# An antibody Fv against a Patescibacteria peptidyl-prolyl isomerase

Target sequence: MPTVTDLQITDEIIGTGAAAVAGDKVTVQYVGSLTDGTVFDASASHSADGFTFNLGKGEVIQGWDQGVAGMKEGGKRRLVIPASLAYGDRAVGNVIPANSTLIFEVELVKVQK

Starting Fv: VH: QVKLVESGGGVVQPGRSLRLSCEASGFPVNRYWMHWVRQAPGKGLEWVAVILNSFDLTYYADSVKGRFTISRDNSKNTVFMQMDSLRAEDTAVYYCHRDPGNNYEEKEYWGQGTLVTVSS VL: DIQMTQSPSTLSASVGDRVTITCRASQFISDLLAWYQQKPGKAPKLLIYKASNLESGVPSRFSGSGSETHFTLTISSLQPDDVATYYCQEYYTVPLTFGQGTKVEIK

Predicted structure:
């Protein structure tokens, strides 16, 4: 892949439900991978119920706060997140190298206003 | 102003459990990587665990994996460490530490520490 | 996991001496290394971050250098207030790793 310098957002499915905005509590299903296809995390490995967080509050990496905003319930997005909007020059465990671009498939399951 | 206050330390027998708390003020705990670091009497600093500000990711030192669990409760602005199956070598002062981020973009903070003594 | 090795374990020097503590990482850590000072009964105090940057309020006699795997902390003119234990710590990857510490004493 070319060097990624900005967040890239691709709507794979446009949802029909409530739109997520900053301040909403959202629940997502996700799979996170490196540019070589290595999966480093998935919501299914933690809970079948998905992952819940408060959007726009810094509870997740910046690329998620930016990339999940505007999704509608039932939607699915692919996010290509440069390291500057993820973990930067720090490595995480033995799985995410320093300066990694992260790729997420994110499905918005629920929006709570 | 930012402050971290640990509590829950004490004297316990081997094999027992303790739960440490780190109550934060001046910042929300779910916006930062939060660590536990311990120091056995007369010994050096040993990193124990972290809970990231992203996803439900936690990581542990090999010496505590399977016995210790770090967690947080955002409504109480508190980080916890459940310590099960305690051993004599777990005797230490346990510090709560707010990660400064890359290039120290945020200021780090340390609590005062809470003493855990594991003895028969 | 990354192993951080400090030397020496104990250092005894006179007031005014230049002292140097070294820290070696078992693998590449870029310049993501911090130095801490710790006095008995106190939490660690940050001195140097990103190998060479002096934390606000730390005396200029402290300096750090190095990158990749070999790092040094230098006290250009040792003072009585510098009697303490010093730790290097990498923050390149999780798990984080501290060196074993260097105790600095006055002769």
């Amino acid at each position: 892949m070319p060097t990624v310098t900005d967040l890239q957002i691709t709507d794979e499915i446009i949802g029909t439900g409530a739109a997520a905005v900053a301040g909403d509590k959202v629940t997502v299903q996700y799979v996170g991978s490196l540019t070589d296809g290595t999966v480093f995390d998935a919501s299914a490995s933690h809970s079948a119920d998905g992952f819940t967080f408060n959007l726009g509050k810094g509870e997740v990496i910046q690329g998620w706060d930016q990339g999940v905003a505007g999704m509608k319930e039932g939607g699915k997005r692919r996010l290509v997140i440069p390291a500057s909007l993820a973990y930067g020059d720090r490595a995480v465990g033995n799985v995410i190298p320093a300066n990694s671009t992260l790729i997420f498939e994110v499905e918005l399951v629920k929006v709570q206003k | 102003q930012v402050k971290l206050v640990e509590s829950g330390g004490g004297v316990v027998q081997p094999g027992r459990s303790l739960r440490l708390s780190c109550e934060a003020s001046g910042f929300p705990v779910n916006r930062y990587w939060m660590h536990w670091v311990r120091q056995a009497p007369g010994k050096g600093l040993e990193w124990v665990a972290v809970i990231l500000n992203s996803f439900d990711l936690t990581y542990y030192a090999d010496s505590v994996k399977g016995r210790f669990t770090i967690s947080r409760d955002n409504s109480k602005n508190t980080v916890f460490m459940q310590m099960d199956s305690l051993r004599a070598e777990d005797t230490a002062v346990y510090y709560c530490h707010r990660d400064p981020g890359n290039n120290y973009e945020e200021k780090e903070y340390w609590g005062q520490g809470t003493l855990v003594t594991v003895s028969s | 996991d990354i192993q951080m090795t400090q030397s020496p374990s104990t250092l005894s020097a006179s007031v005014g001496d230049r002292v140097t503590i070294t820290c070696r990482a078992s693998q590449f850590i870029s310049d993501l290394l911090a130095w801490y000072q710790q006095k008995p009964g106190k939490a660690p105090k940050l001195l140097i971050y990103k190998a060479s940057n002096l934390e606000s309020g730390v005396p200029s006699r402290f300096s750090g250098s190095g990158s990749e795997t070999h790092f040094t902390l230098t006290i250009s003119s040792l003072q009585p207030d510098d009697v303490a234990t010093y730790y290097c710590q990498e923050y390149y990857t999780v798990p984080l790793t501290f060196g074993q510490g260097t105790k600095v004493e006055i002769k």

The target was a peptidyl-prolyl cis-trans isomerase from the Patescibacteria group, possibly a single domain of the full protein. The site combined a largely aromatic patch (Y30, F51, W64, F104) with two loop stretches, K57 to I61 and Y87 to A98, and had D41 and H46 alongside. In the starting model, CDR-H2 lay against the aromatic patch and Y87, CDR-H1 met K57 and E59, and CDR-H3 and CDR-L3 gathered around R90.

All structures and binding effects described here were computed, and none was measured at the bench. Binder residues are marked VH or VL and numbered sequentially along each chain, without an antibody numbering scheme. Each variant was compared with the baseline, the best design up to that point.

## The heavy-chain loops and the edge of CDR-L3

Status of VH D56L with VH Y59D: predicted affinity fell below the baseline. In CDR-H2, VH D56 had only grazed target H46 and F51, and the leucine packed against H46. VH Y59 had rested on target V92 and G93, whereas the aspartate held no lasting contact. VH L52 picked up V92, and VH N102 lost a hydrogen bond to R90. Replacing a broad ring with a short, charged group beside a nonpolar surface was a plausible cost, but the swaps were not tested separately.

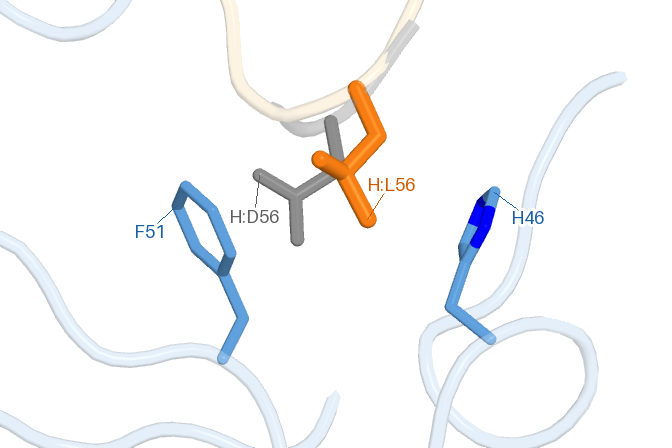
VH D56L near target H46 and F51, with the old side chain in gray, the new one in orange and target residues in blue. These views use one predicted model apiece and draw its polar contacts as dashes; the discussion ignores those that don't recur across predictions.

Against the target, VH R31D with VH F55I made for a much worse predicted binder. VH R31, in CDR-H1, had hydrogen-bonded to the backbone of target K57, and VH F55, in CDR-H2, had nestled among Y30, F51, W64 and F104. The variant could not be placed reliably, so its contacts were unknown. Aspartate lacks arginine's reach and donor groups, and isoleucine lacks a flat ring to set against aromatic walls. Either swap could have been responsible.

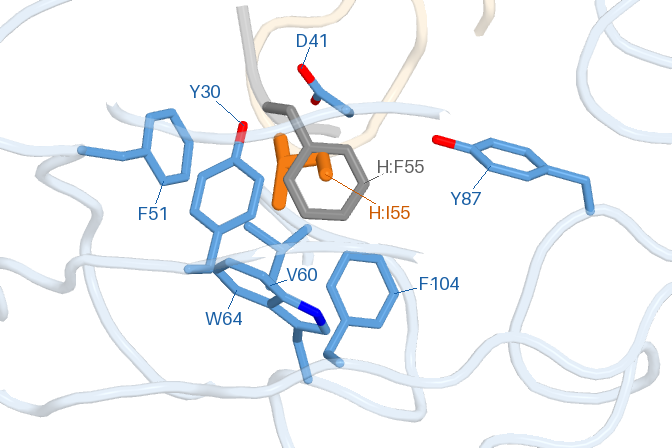
VH F55I with target Y30, D41, F51, V60, W64, Y87 and F104.

VL L96F on the target: probable impairment of predicted binding. Leucine and phenylalanine both just brushed target R90 from this CDR-L3 position. The difference appeared nearby, where VL V94 lost its backbone hydrogen bonds with target A91 and G93. The larger ring may have nudged the loop out of the alignment that backbone pairing requires.

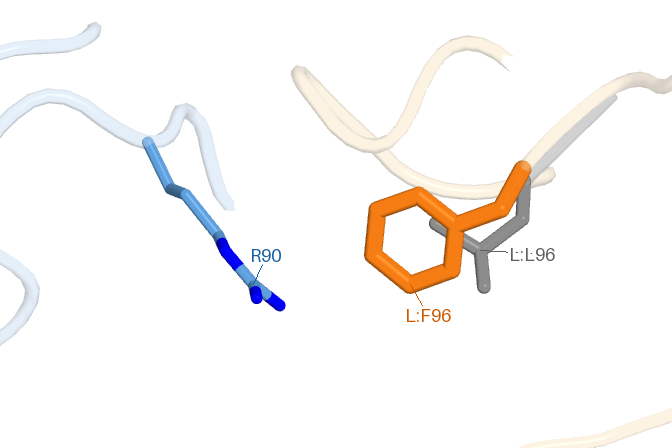
VL L96F beside target R90.

Status of VH S54Y: predicted affinity dropped far below the baseline. The serine, in CDR-H2, had sat against target Y87 and hydrogen-bonded to it. With tyrosine, no trustworthy binding mode emerged. Both residues carry a hydroxyl, but tyrosine holds it at the end of a large ring, which probably could not fit where the serine had been.

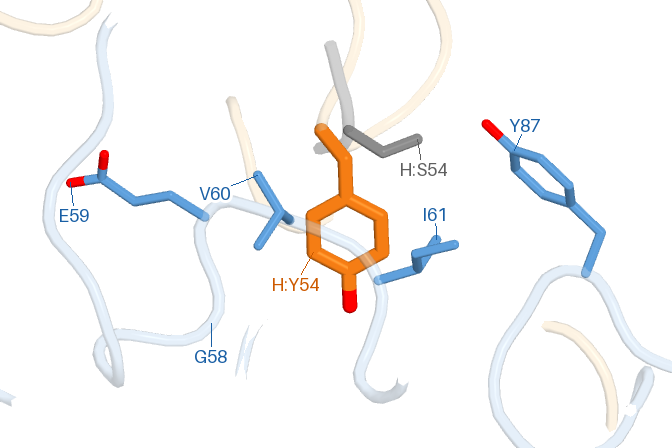
VH S54Y with target G58, E59, V60, I61 and Y87.

Against the target, VH N53H made for an essentially unchanged binder in the prediction. The CDR-H2 asparagine had hydrogen-bonded to the backbone of target G58, while the histidine leaned on V60 instead. The hydrogen bond from VH N102 to R90 also disappeared. New packing may have roughly offset the polar losses, and the starting design remained the baseline.

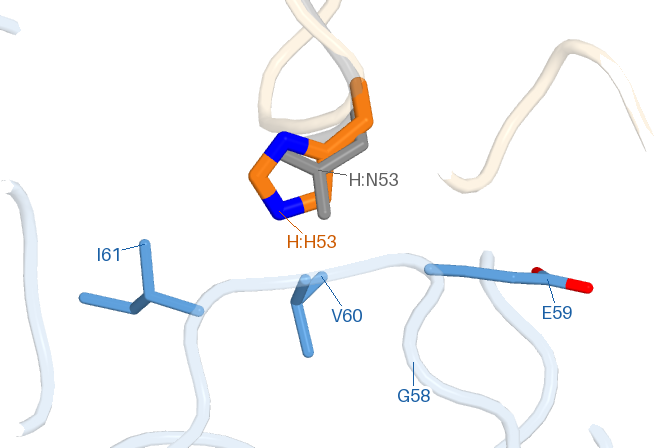
VH N53H with target G58, E59, V60 and I61.

VH D56A with VH Y59G on the target: probable severe impairment of predicted binding. The swaps removed a marginal contact with target H46 and F51 and the ring that had covered V92 and G93, and the resulting complex was too uncertain to read. Glycine could also have loosened the local backbone. Both variants that gave up VH Y59 fared worse, which suggested that the ring mattered, although each also changed VH D56.

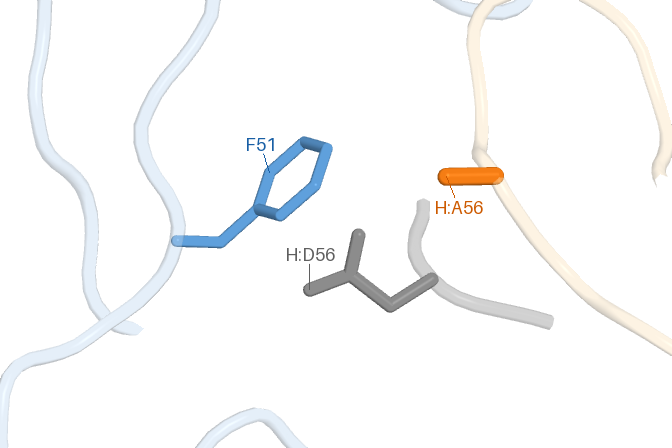
VH D56A near target F51, with the variant laid onto the earlier design's pose.

## Around target D89 and R90, and across to V60

Status of VL Y92H: predicted affinity improved over the baseline. The CDR-L3 tyrosine had packed on target A98 while its backbone paired with that of A91. Histidine kept the pairing, gave up A98 and added a hydrogen bond to the backbone of D89. Its smaller ring, with nitrogens able to donate or accept, seemed to suit the exposed backbone of this target loop. The gain came even though VH N102 again lost its hydrogen bond to R90. This variant became the baseline.

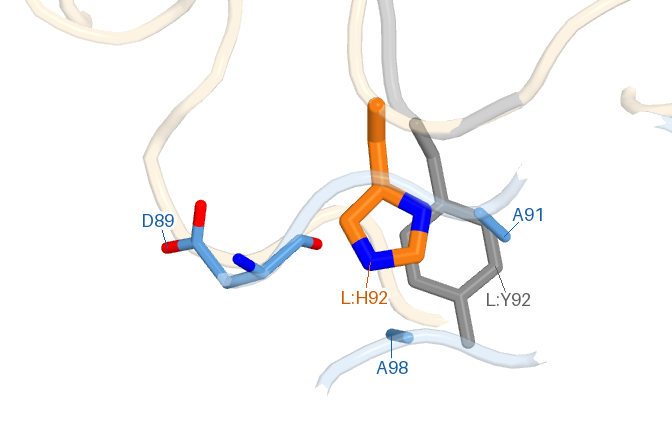
VL Y92H with target D89, A91 and A98.

Against the target, VH N53H with VH N102S made for a better predicted binder. VH H53 traded the hydrogen bond to the target G58 backbone for packing on both E59 and V60. In CDR-H3, VH S102 lay against R90, as the asparagine had in this baseline. VH N53H alone had been neutral, but that was before VL Y92H, so the gain could not be assigned to the serine, the histidine or their combination. Both swaps were carried forward, with VL Y92H, as the new baseline.

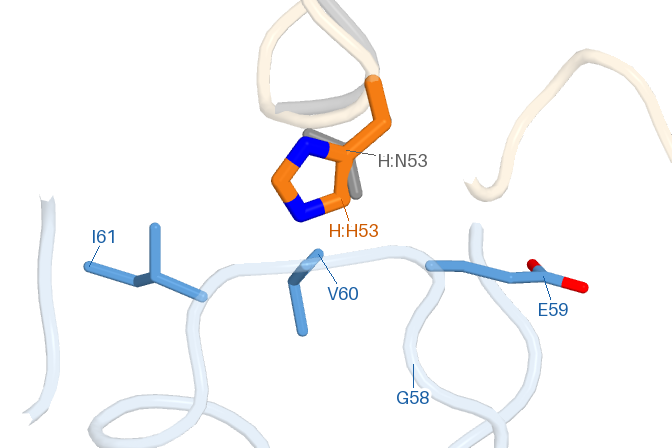
VH N53H shown against target G58, E59, V60 and I61.

VL L96I on the target: probable impairment of modelled binding. Isoleucine, like leucine, hardly reached target R90. Elsewhere, VL L32 in CDR-L1 came away from D89, while VH R31 gained packing on E59. Isoleucine branches closer to the backbone than leucine does, and that difference in shape may have shifted how the light chain sat on the target.

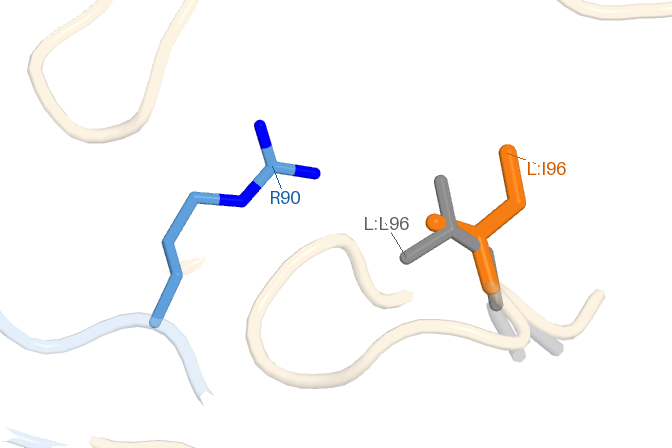
VL L96I next to target R90.

Status of VH E106D with VL L96I: predicted affinity diminished versus the baseline. Neither acid at VH 106, in CDR-H3, had a stable contact with the target. VL I96 again only skimmed R90, and VL L32 again lost D89. Since VL L96I alone had produced the same lost contact and a decline, there was no need to blame the shorter acid, and no sign that it compensated.

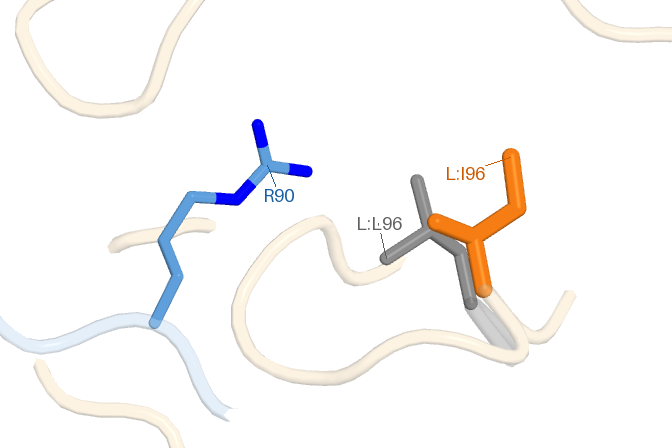
VL L96I, from the paired variant, with target R90.

## Target Y87 and the rim of the interface

Against the target, VH L52S made for a far worse predicted binder. The CDR-H2 leucine had packed on target Y87, and the serine variant gave no dependable pose. A small polar side chain would leave much of that aromatic surface uncovered. The result suggested that nonpolar bulk was needed here, whether to meet Y87 or to support the loop.

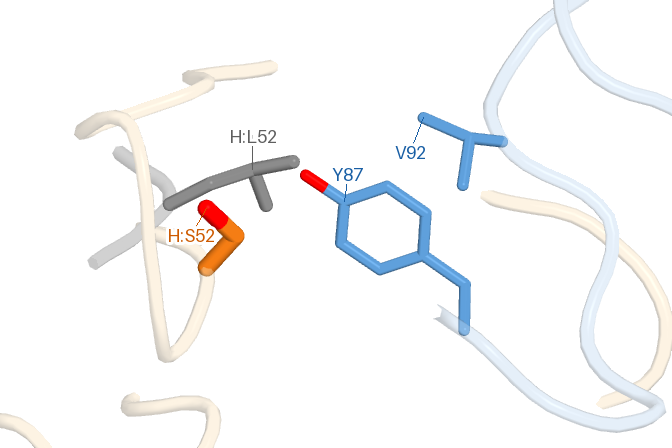
VH L52S with target Y87 and V92.

VL P95N on the target: probable heavy impairment of predicted binding. Neither residue made steady contact with the target, but the neighbours in CDR-L3 changed. VL T93 left target A91, and VL V94 lost its backbone hydrogen bond with G93 while gaining packing on V92. Proline restricts the backbone, and it probably held this loop in the shape needed to pair with the target.

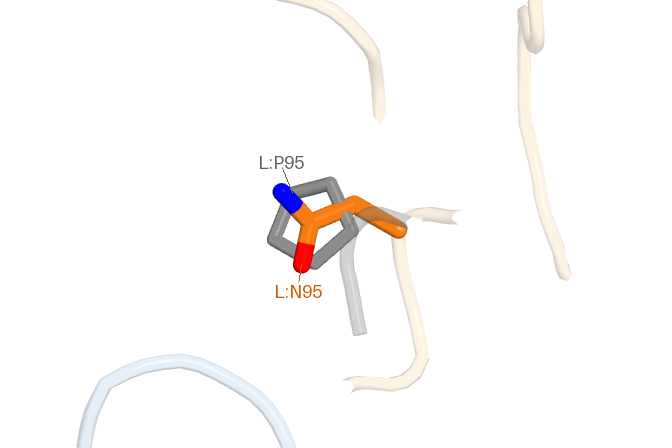
VL P95N, with no target residue close enough to be drawn.

Status of VH Y104D: predicted affinity declined from the baseline. This CDR-H3 position had no persistent target contact as either tyrosine or aspartate, so the contacts did not explain the result. Lost support within the loop or the added negative charge were possible causes.

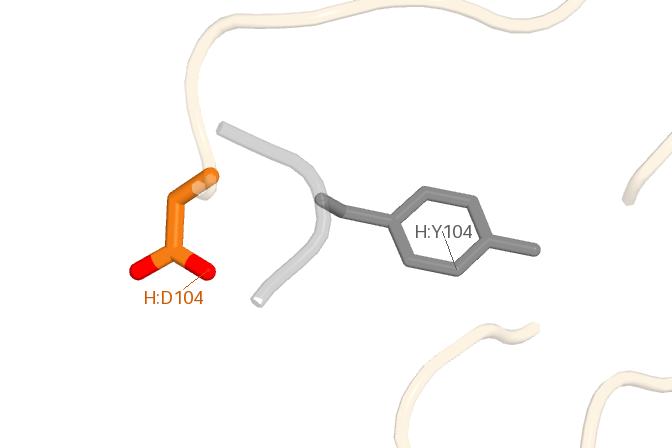
VH Y104D, with no target residue near enough to show.

Against the target, VL L96S left a binder predicted to be about as good as before. The faint touch on target R90 vanished, and no other contact changes were noted. Because serine was tolerated while phenylalanine and isoleucine were not, this position seemed more sensitive to awkwardly shaped bulk than to the loss of bulk. The baseline kept its leucine.

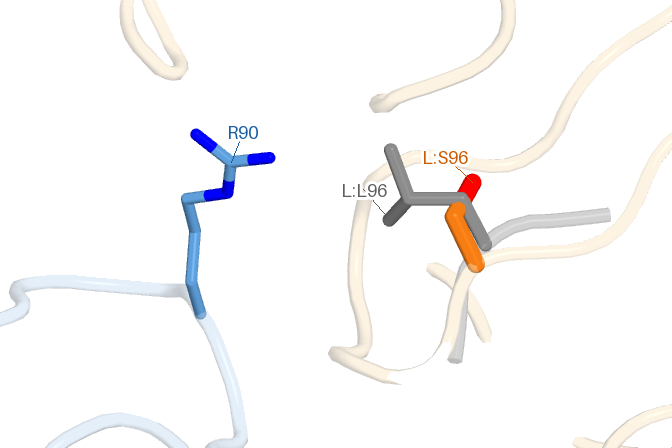
VL L96S near target R90.

VH P28T on the target: probably a wash for predicted binding. Both proline and threonine stayed clear of the target at this CDR-H1 position. The hydrogen bond from VH S54 to target Y87 dropped out without evident cost, which suggested that the earlier trouble with VH S54Y had owed more to size than to that bond. The swap was not kept.

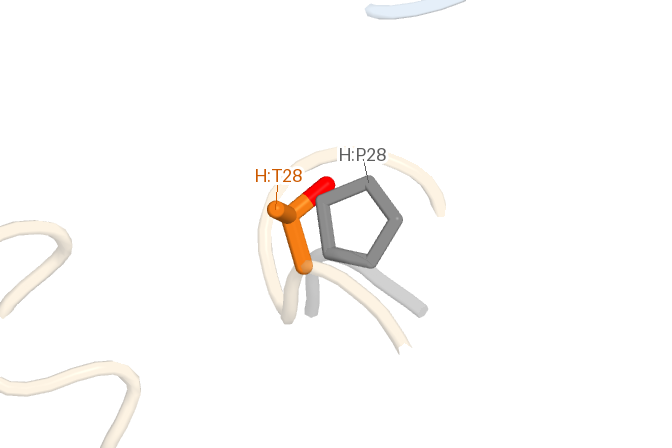
VH P28T, with no target residue within drawing range.

## The assembled interface

The best design overall carried VL Y92H, VH N53H and VH N102S. It was predicted to bind far better than the starting Fv, with moderate confidence in the modelled interface.

Final Fv: VH: QVKLVESGGGVVQPGRSLRLSCEASGFPVNRYWMHWVRQAPGKGLEWVAVILHSFDLTYYADSVKGRFTISRDNSKNTVFMQMDSLRAEDTAVYYCHRDPGSNYEEKEYWGQGTLVTVSS VL: DIQMTQSPSTLSASVGDRVTITCRASQFISDLLAWYQQKPGKAPKLLIYKASNLESGVPSRFSGSGSETHFTLTISSLQPDDVATYYCQEYHTVPLTFGQGTKVEIK

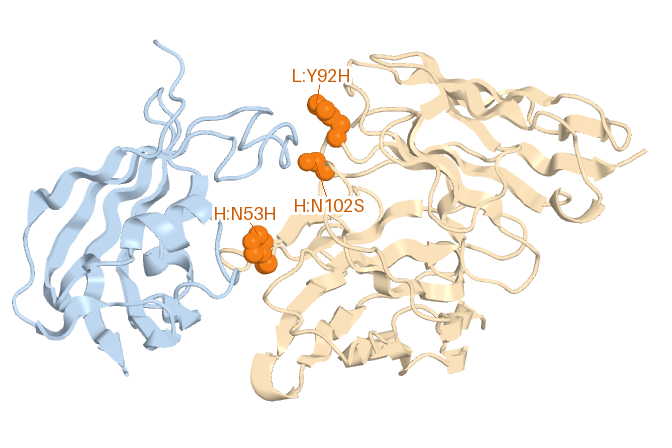
The whole final complex, with the target in pale blue, the binder in pale orange and the side chains that differ from the start as orange spheres.

## What this target wants from a binder

On the heavy chain, the predictions favored a nonpolar core. VH F55 sat among target Y30, I61, W64 and F104, VH L52 covered Y87, and VH Y59 lay over V92 and G93. The case for leucine rested on a single swap, while the evidence for the two rings came only from paired swaps. VH 54 appeared to need a small residue such as serine. VH H53, packed on E59 and V60, was favored together with VH S102 against R90.

Several other contacts persisted without being tested individually. VH W33 packed on target Y87 and R90, VH D99 formed a salt bridge with R90, and VH N30 and VH R31 hydrogen-bonded to E59 and the K57 backbone, respectively.

On the light chain, the predictions favored a CDR-L3 shaped to hydrogen-bond with the target's backbone. That meant histidine at VL 92 to reach D89, main-chain pairing from VL H92 to A91 and from VL V94 to A91 and G93, and proline at VL 95, probably to hold the loop. VL 96 accepted leucine or serine.

The predictions argued against a large ring at VH 54, a small polar residue at VH 52, and phenylalanine or isoleucine at VL 96. They also discouraged replacing VL P95 with asparagine or VH Y104 with aspartate, even though neither position was in steady contact with the target.